# Tuning an antibody against a DUF2187 domain-containing protein

The target, a DUF2187 domain-containing protein from Bacillales: MSVNEFFDWKINLDDELYAVIDEKARKMVVMGDFMELTAVLWLDRNDVLQLKPTWDCVISIDDATKQITIRSAASLNMKEEC

The starting antibody Fv, numbered sequentially along each chain: VH: QVQLVQSGAEVKKPGSSVKVSCKASGGTLSNSVVSWVRQAPGQGLEWMGWIHIEYGVANYAQKFQGRVIITADESSNTAYMELNSLKSEDTAVYYCAKALPKRRDDGDYINAPQFEIWGQGTMVTVSS VL: DIVLTQTPLSLPVSLGDQASISCRSSQSLLRKSGNTSLHWYLQKPGQSPKLLIYKVSNRASGVPDRFSGSGSGTDFTLKISRVEAEDLGVYFCSQLLKPPSLTFGAGTKLELK

All structures and binding outcomes here are computer predictions, not measurements.

## CDR-H2 and CDR-L1

What does VH H52Y do where histidine rests against the target's Leu37? The variant is a poorer predicted binder and cannot be placed reliably, so the baseline, our best design so far, stands. Tyrosine may be too bulky here.

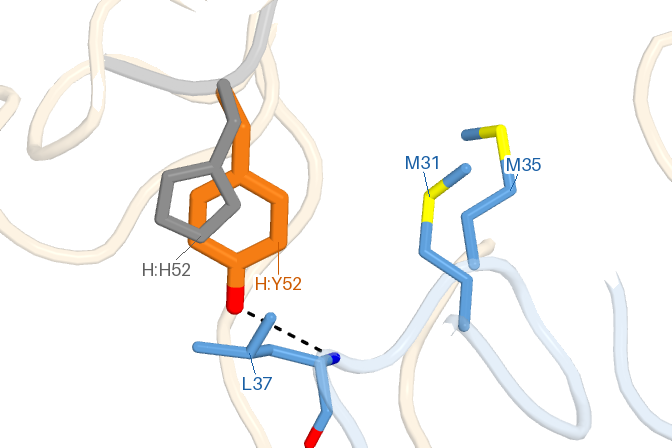
VH H52Y near target Met31, Met35 and Leu37, with old side chains gray, new ones orange and target residues blue. In every panel, a dashed line is a polar contact in that particular model; the discussion ignores those that don't recur across predictions.

How about VL R31L, replacing an arginine that hydrogen-bonds to the backbone of target Asp15 and Glu16 and forms a salt bridge with Asp33? It scores above the baseline and is carried forward. Leucine simply lies against Glu16, which VL Asn35 releases, while VH Tyr55 adds packing against target Lys27. These contacts don't readily explain the gain.

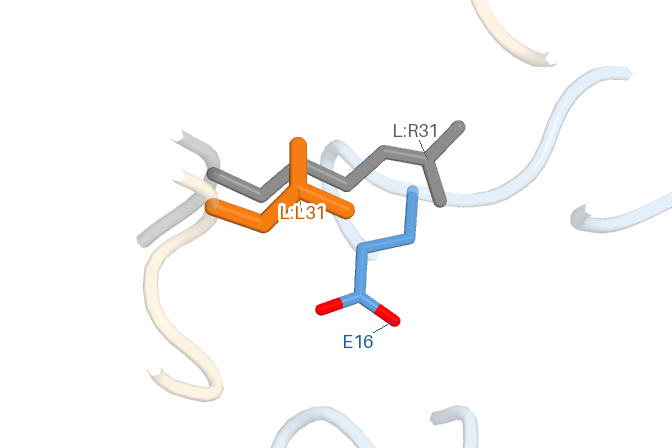
VL R31L beside target Glu16, with the old binder overlaid on the new pose.

## CDR-H3 and CDR-H2

Does VH A99S matter, given that alanine only grazes target Phe34? Predicted binding is about the same, and alanine stays. Serine finds no lasting partner, so its hydroxyl probably has little to offer.

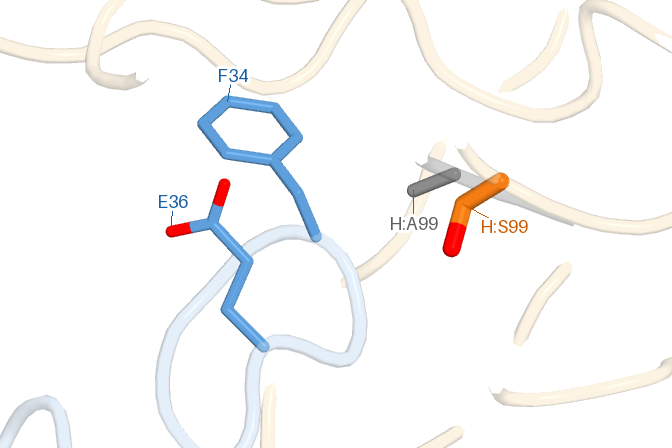
VH A99S near target Phe34 and Glu36.

What happens with VH W50P + Y55K? Trp50 covers target Tyr18, Val20, Met31 and Met35, while Tyr55 touches Lys27, Leu37 and Val40 and hydrogen-bonds to Lys27 (through backbone) and Lys52. The modelled interaction gets much weaker, and the pair is dropped. No dependable pose emerges. Losing both aromatic rings probably strips away hydrophobic contact, though this step cannot apportion blame.

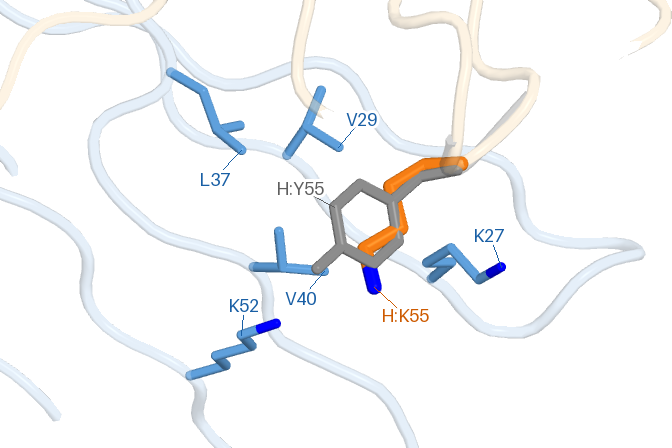
VH Y55K overlaid on the earlier pose, among target Lys27, Val29, Leu37, Val40 and Lys52.

What comes of VH K102H + G107R + Y109K with VL N35E? Lys102 touches target Glu36 and Trp55 and forms a salt bridge with Asp56. Gly107 and Tyr109 have no regular partners, and Asn35 skims target Ala74.

The combination is a better predicted binder and becomes the baseline. In a shifted pose, VH His102 meets Glu36, Arg107 brushes Trp55 and Lys109 stays unengaged. VL Glu35 and Leu31 now both reach target Phe34. Covering that ring may be the benefit, but no single replacement can claim it.

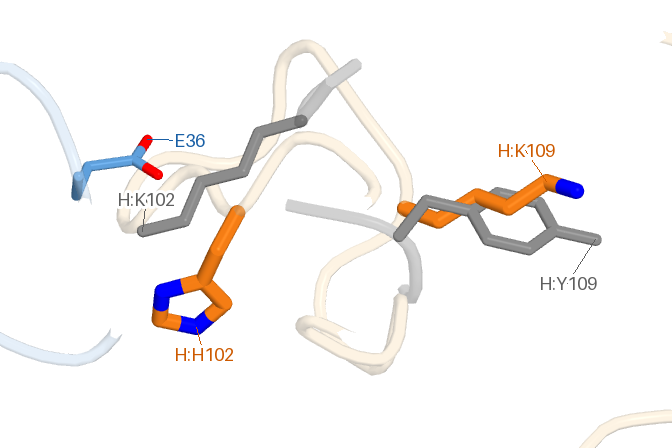
VH K102H + Y109K near target Glu36, with the old binder overlaid on the new pose.

How does VH H52Y + N59R fare, where the old residues contact target Leu37 and Val20, respectively? It scores far below the baseline and is set aside. Both contacts survive and Tyr52 adds target Met31, but VH Val57 loses Val20. The larger side chains may crowd this patch.

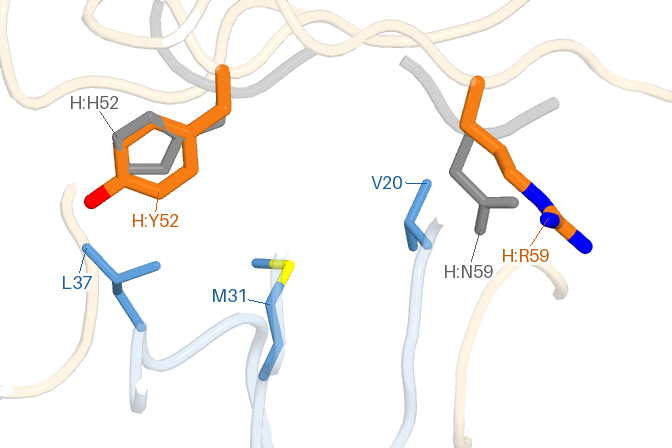
VH H52Y + N59R with target Val20, Met31 and Leu37.

## CDR-L3 and CDR-H2

What about VL K98H, where lysine hydrogen-bonds to the backbone of target Asp15 and leans on Glu16 and Tyr18? The prediction hardly moves, so lysine remains. Histidine keeps the hydrogen bond and trades Tyr18 for packing against Asp15, apparently an even exchange.

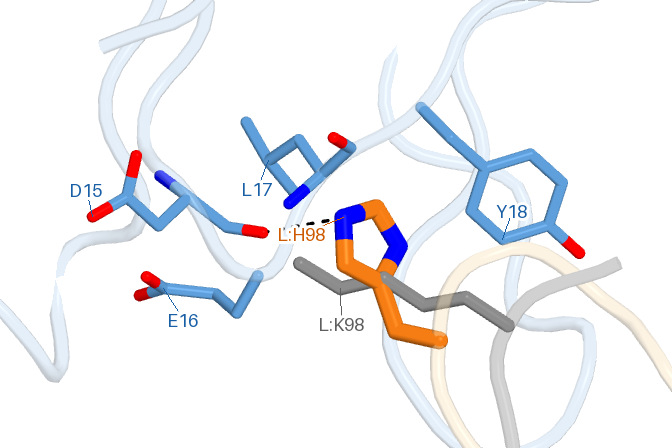
VL K98H along target Asp15, Glu16, Leu17 and Tyr18.

What is the effect of VH Y55F? The tyrosine sits against target Val29, Leu37 and Val40 and hydrogen-bonds to Lys27 and Lys52. The replacement is expected to hurt, and Tyr55 is retained. Phenylalanine preserves the packing and the backbone bond to Lys27 but loses the bond to Lys52, suggesting that tyrosine's hydroxyl contributes.

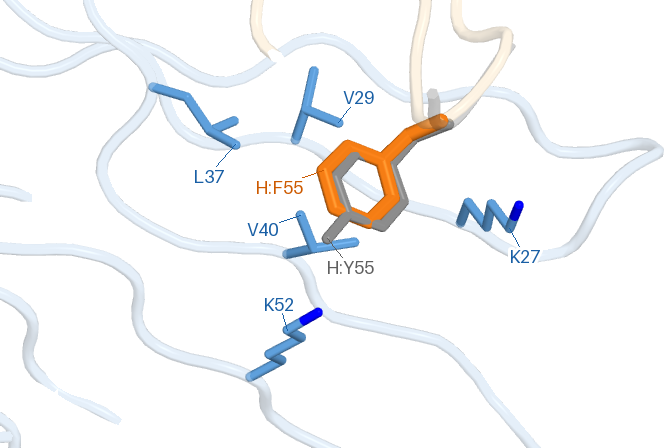
VH Y55F among target Lys27, Val29, Leu37, Val40 and Lys52.

## Around the target's Phe34 and Met35

Where does VH D105Y + Q114R with VL L31R + E35N lead? Asp105 is just within reach of target Trp55. Gln114, Leu31 and Glu35 all contact target Phe34, and Leu31 also meets Asp33.

The result is a far poorer predicted binder, and the baseline holds. Its placement is too uncertain to assign contacts. Changing so many of Phe34's neighbours is a plausible cause, though none is tested alone here.

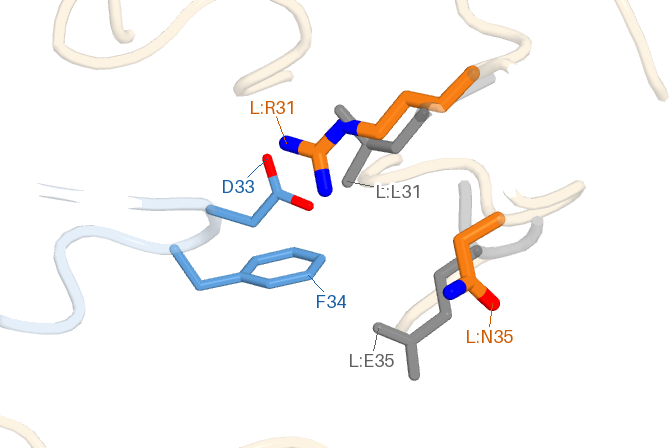
VL L31R + E35N overlaid on the earlier pose, by target Asp33 and Phe34.

And VH G56T with VL L31Y? Glycine makes glancing contact with target Asp22, while leucine lies against Asp33 and Phe34. The modelled interaction weakens sharply, so neither is kept. Thr56 still only grazes Asp22, and Tyr31 retains Asp33 but loses Phe34. That loss could be responsible, as could threonine straining a loop that needs glycine's flexibility.

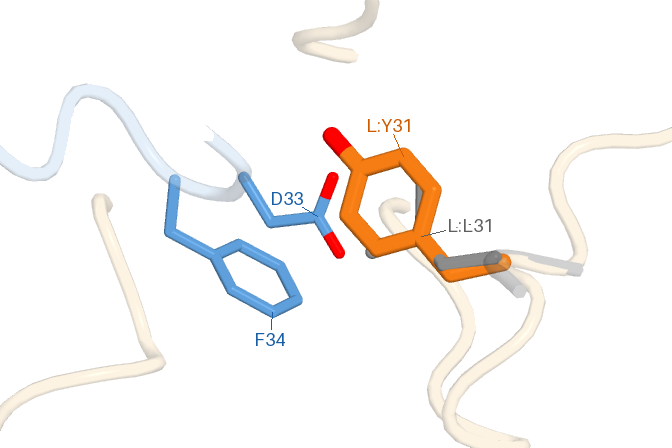
VL L31Y beside target Asp33 and Phe34.

What does VH V33M change, with valine nestled against target Met35? It is expected to hurt badly, and valine stays. Methionine reaches target Met31 instead, and VH Gln114 loses Phe34. The longer side chain seems to disturb the surrounding fit.

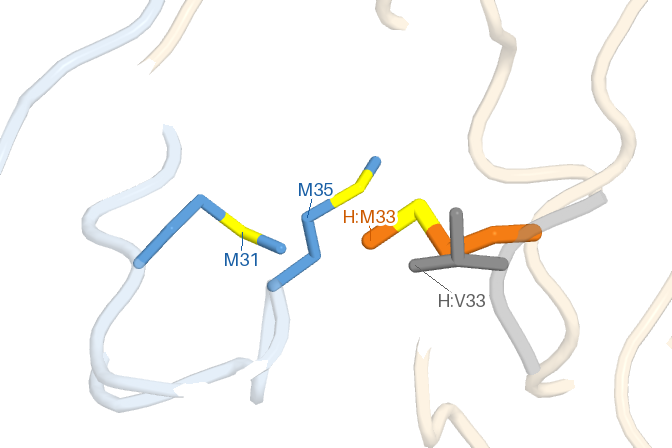
VH V33M with target Met31 and Met35.

What follows from VH L100G + N111S, at positions with no consistent target contact? The pair scores above the baseline and replaces it. Neither new residue engages the target, while VH Val33 lets go of target Met35 and VL Lys98 of Glu16. The contacts offer no clear explanation; perhaps smaller residues let CDR-H3 settle differently.

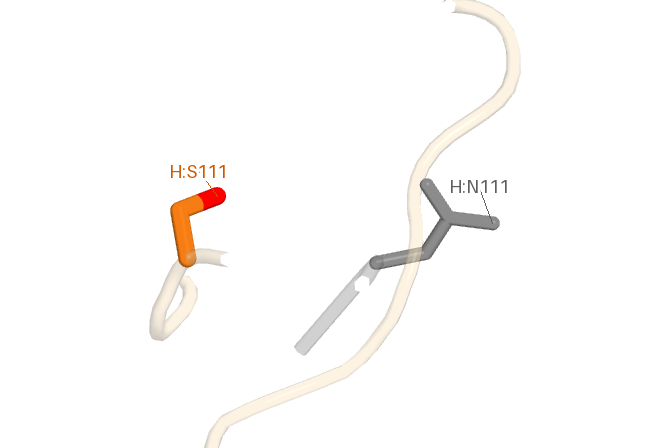
VH N111S, with the old binder overlaid on the new pose and no target residue close enough to draw.

## Across the CDR-H2 and CDR3 loops

How does the design respond to VH H52F + N59E + Q114L with VL P99W? His52, Asn59 and Pro99 touch target Leu37, Val20 and Tyr18, respectively. Gln114 lies against Phe34 and Met35 and hydrogen-bonds to the Phe34 backbone.

Predicted binding falls steeply, leaving the baseline in place. No trustworthy pose is found. Leucine's side chain cannot hydrogen-bond and the new rings add bulk, but the individual effects are unresolved.

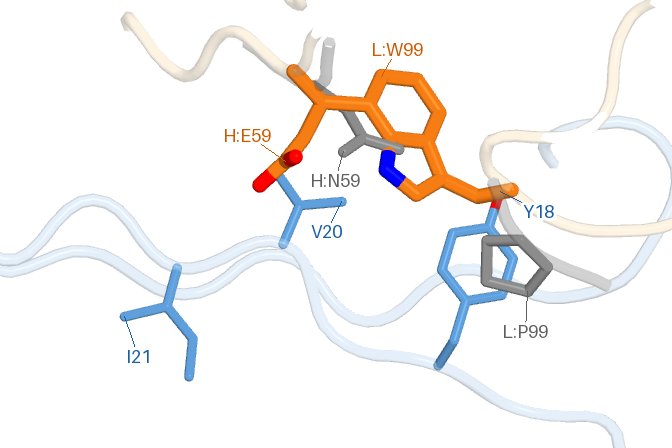
VL P99W and VH N59E near target Tyr18, Val20 and Ile21.

What does VH H52Y alone do on this baseline, where histidine still contacts target Leu37? It scores far lower and is discarded. Tyrosine adds target Val29, Met31 and a hydrogen bond to the Met35 backbone, but the pose shifts and VH Tyr55 loses its bond to Lys52. As before, the bigger ring probably fits only by disturbing its neighbours.

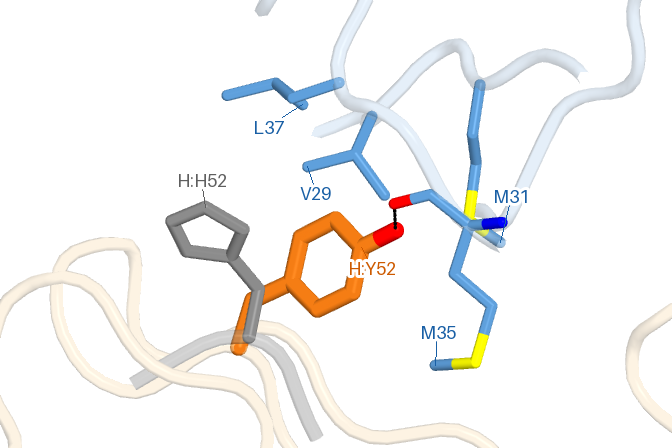
VH H52Y with target Val29, Met31, Met35 and Leu37.

What about VH P113S, replacing a proline with no persistent target contact? The modelled interaction gets far weaker, so proline stays. Serine brushes target Phe34 and Met35, but VH Gln114 loses its packing and hydrogen bond with Phe34, and VH Phe115 leaves Met35. Proline's rigidity likely holds those neighbours in position.

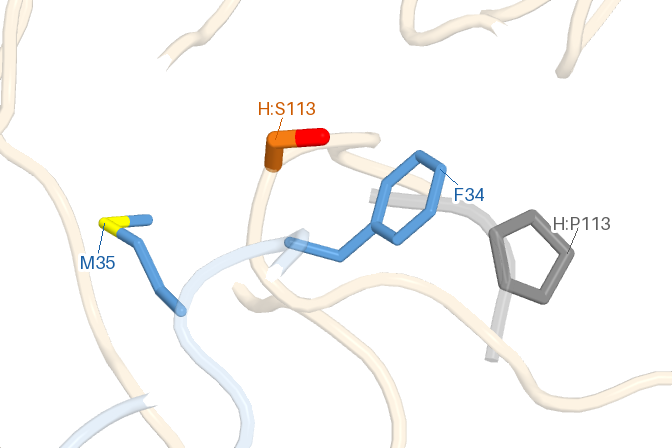
VH P113S near target Phe34 and Met35, with the old binder overlaid on the new pose.

## What this target wants

The best design carries VH L100G + K102H + G107R + Y109K + N111S and VL R31L + N35E. It is a far better predicted binder than the start, with a confidently modelled interface.

Its sequence: VH: QVQLVQSGAEVKKPGSSVKVSCKASGGTLSNSVVSWVRQAPGQGLEWMGWIHIEYGVANYAQKFQGRVIITADESSNTAYMELNSLKSEDTAVYYCAKAGPHRRDDRDKISAPQFEIWGQGTMVTVSS VL: DIVLTQTPLSLPVSLGDQASISCRSSQSLLLKSGETSLHWYLQKPGQSPKLLIYKVSNRASGVPDRFSGSGSGTDFTLKISRVEAEDLGVYFCSQLLKPPSLTFGAGTKLELK

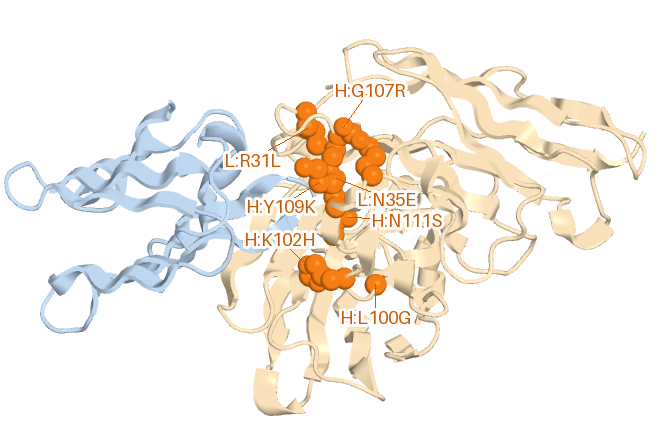
The final complex, with the target pale blue, the binder pale orange and changed side chains as orange spheres.

The predictions favor broad hydrophobic coverage of the target's strands. VH Trp50 spans Tyr18, Val20, Val29, Met31 and Met35, with VH Val57 and Asn59 alongside. VH position 55 prefers tyrosine, whose ring meets Leu37 and Val40 and whose hydroxyl can reach Lys52. Compact residues suit VH His52 and Val33.

They also favor enclosing target Phe34, with VL Leu31, Glu35, Ser37, His39 and Lys55 and VH Gln114 around it. Keep VH Pro113, which appears to position Gln114 and Phe115 against Phe34 and Met35. Polar contacts complete the interface: VH His102 with target Glu36, and VL Lys32 and Lys98 with Asp15, where histidine serves about as well at 98.

Avoid extra bulk at VH 33 and 52, removing the rings at VH 50 and 55 together, and loosening the hold on Phe34. In these predictions, added contacts do not help when they come at the expense of that fit.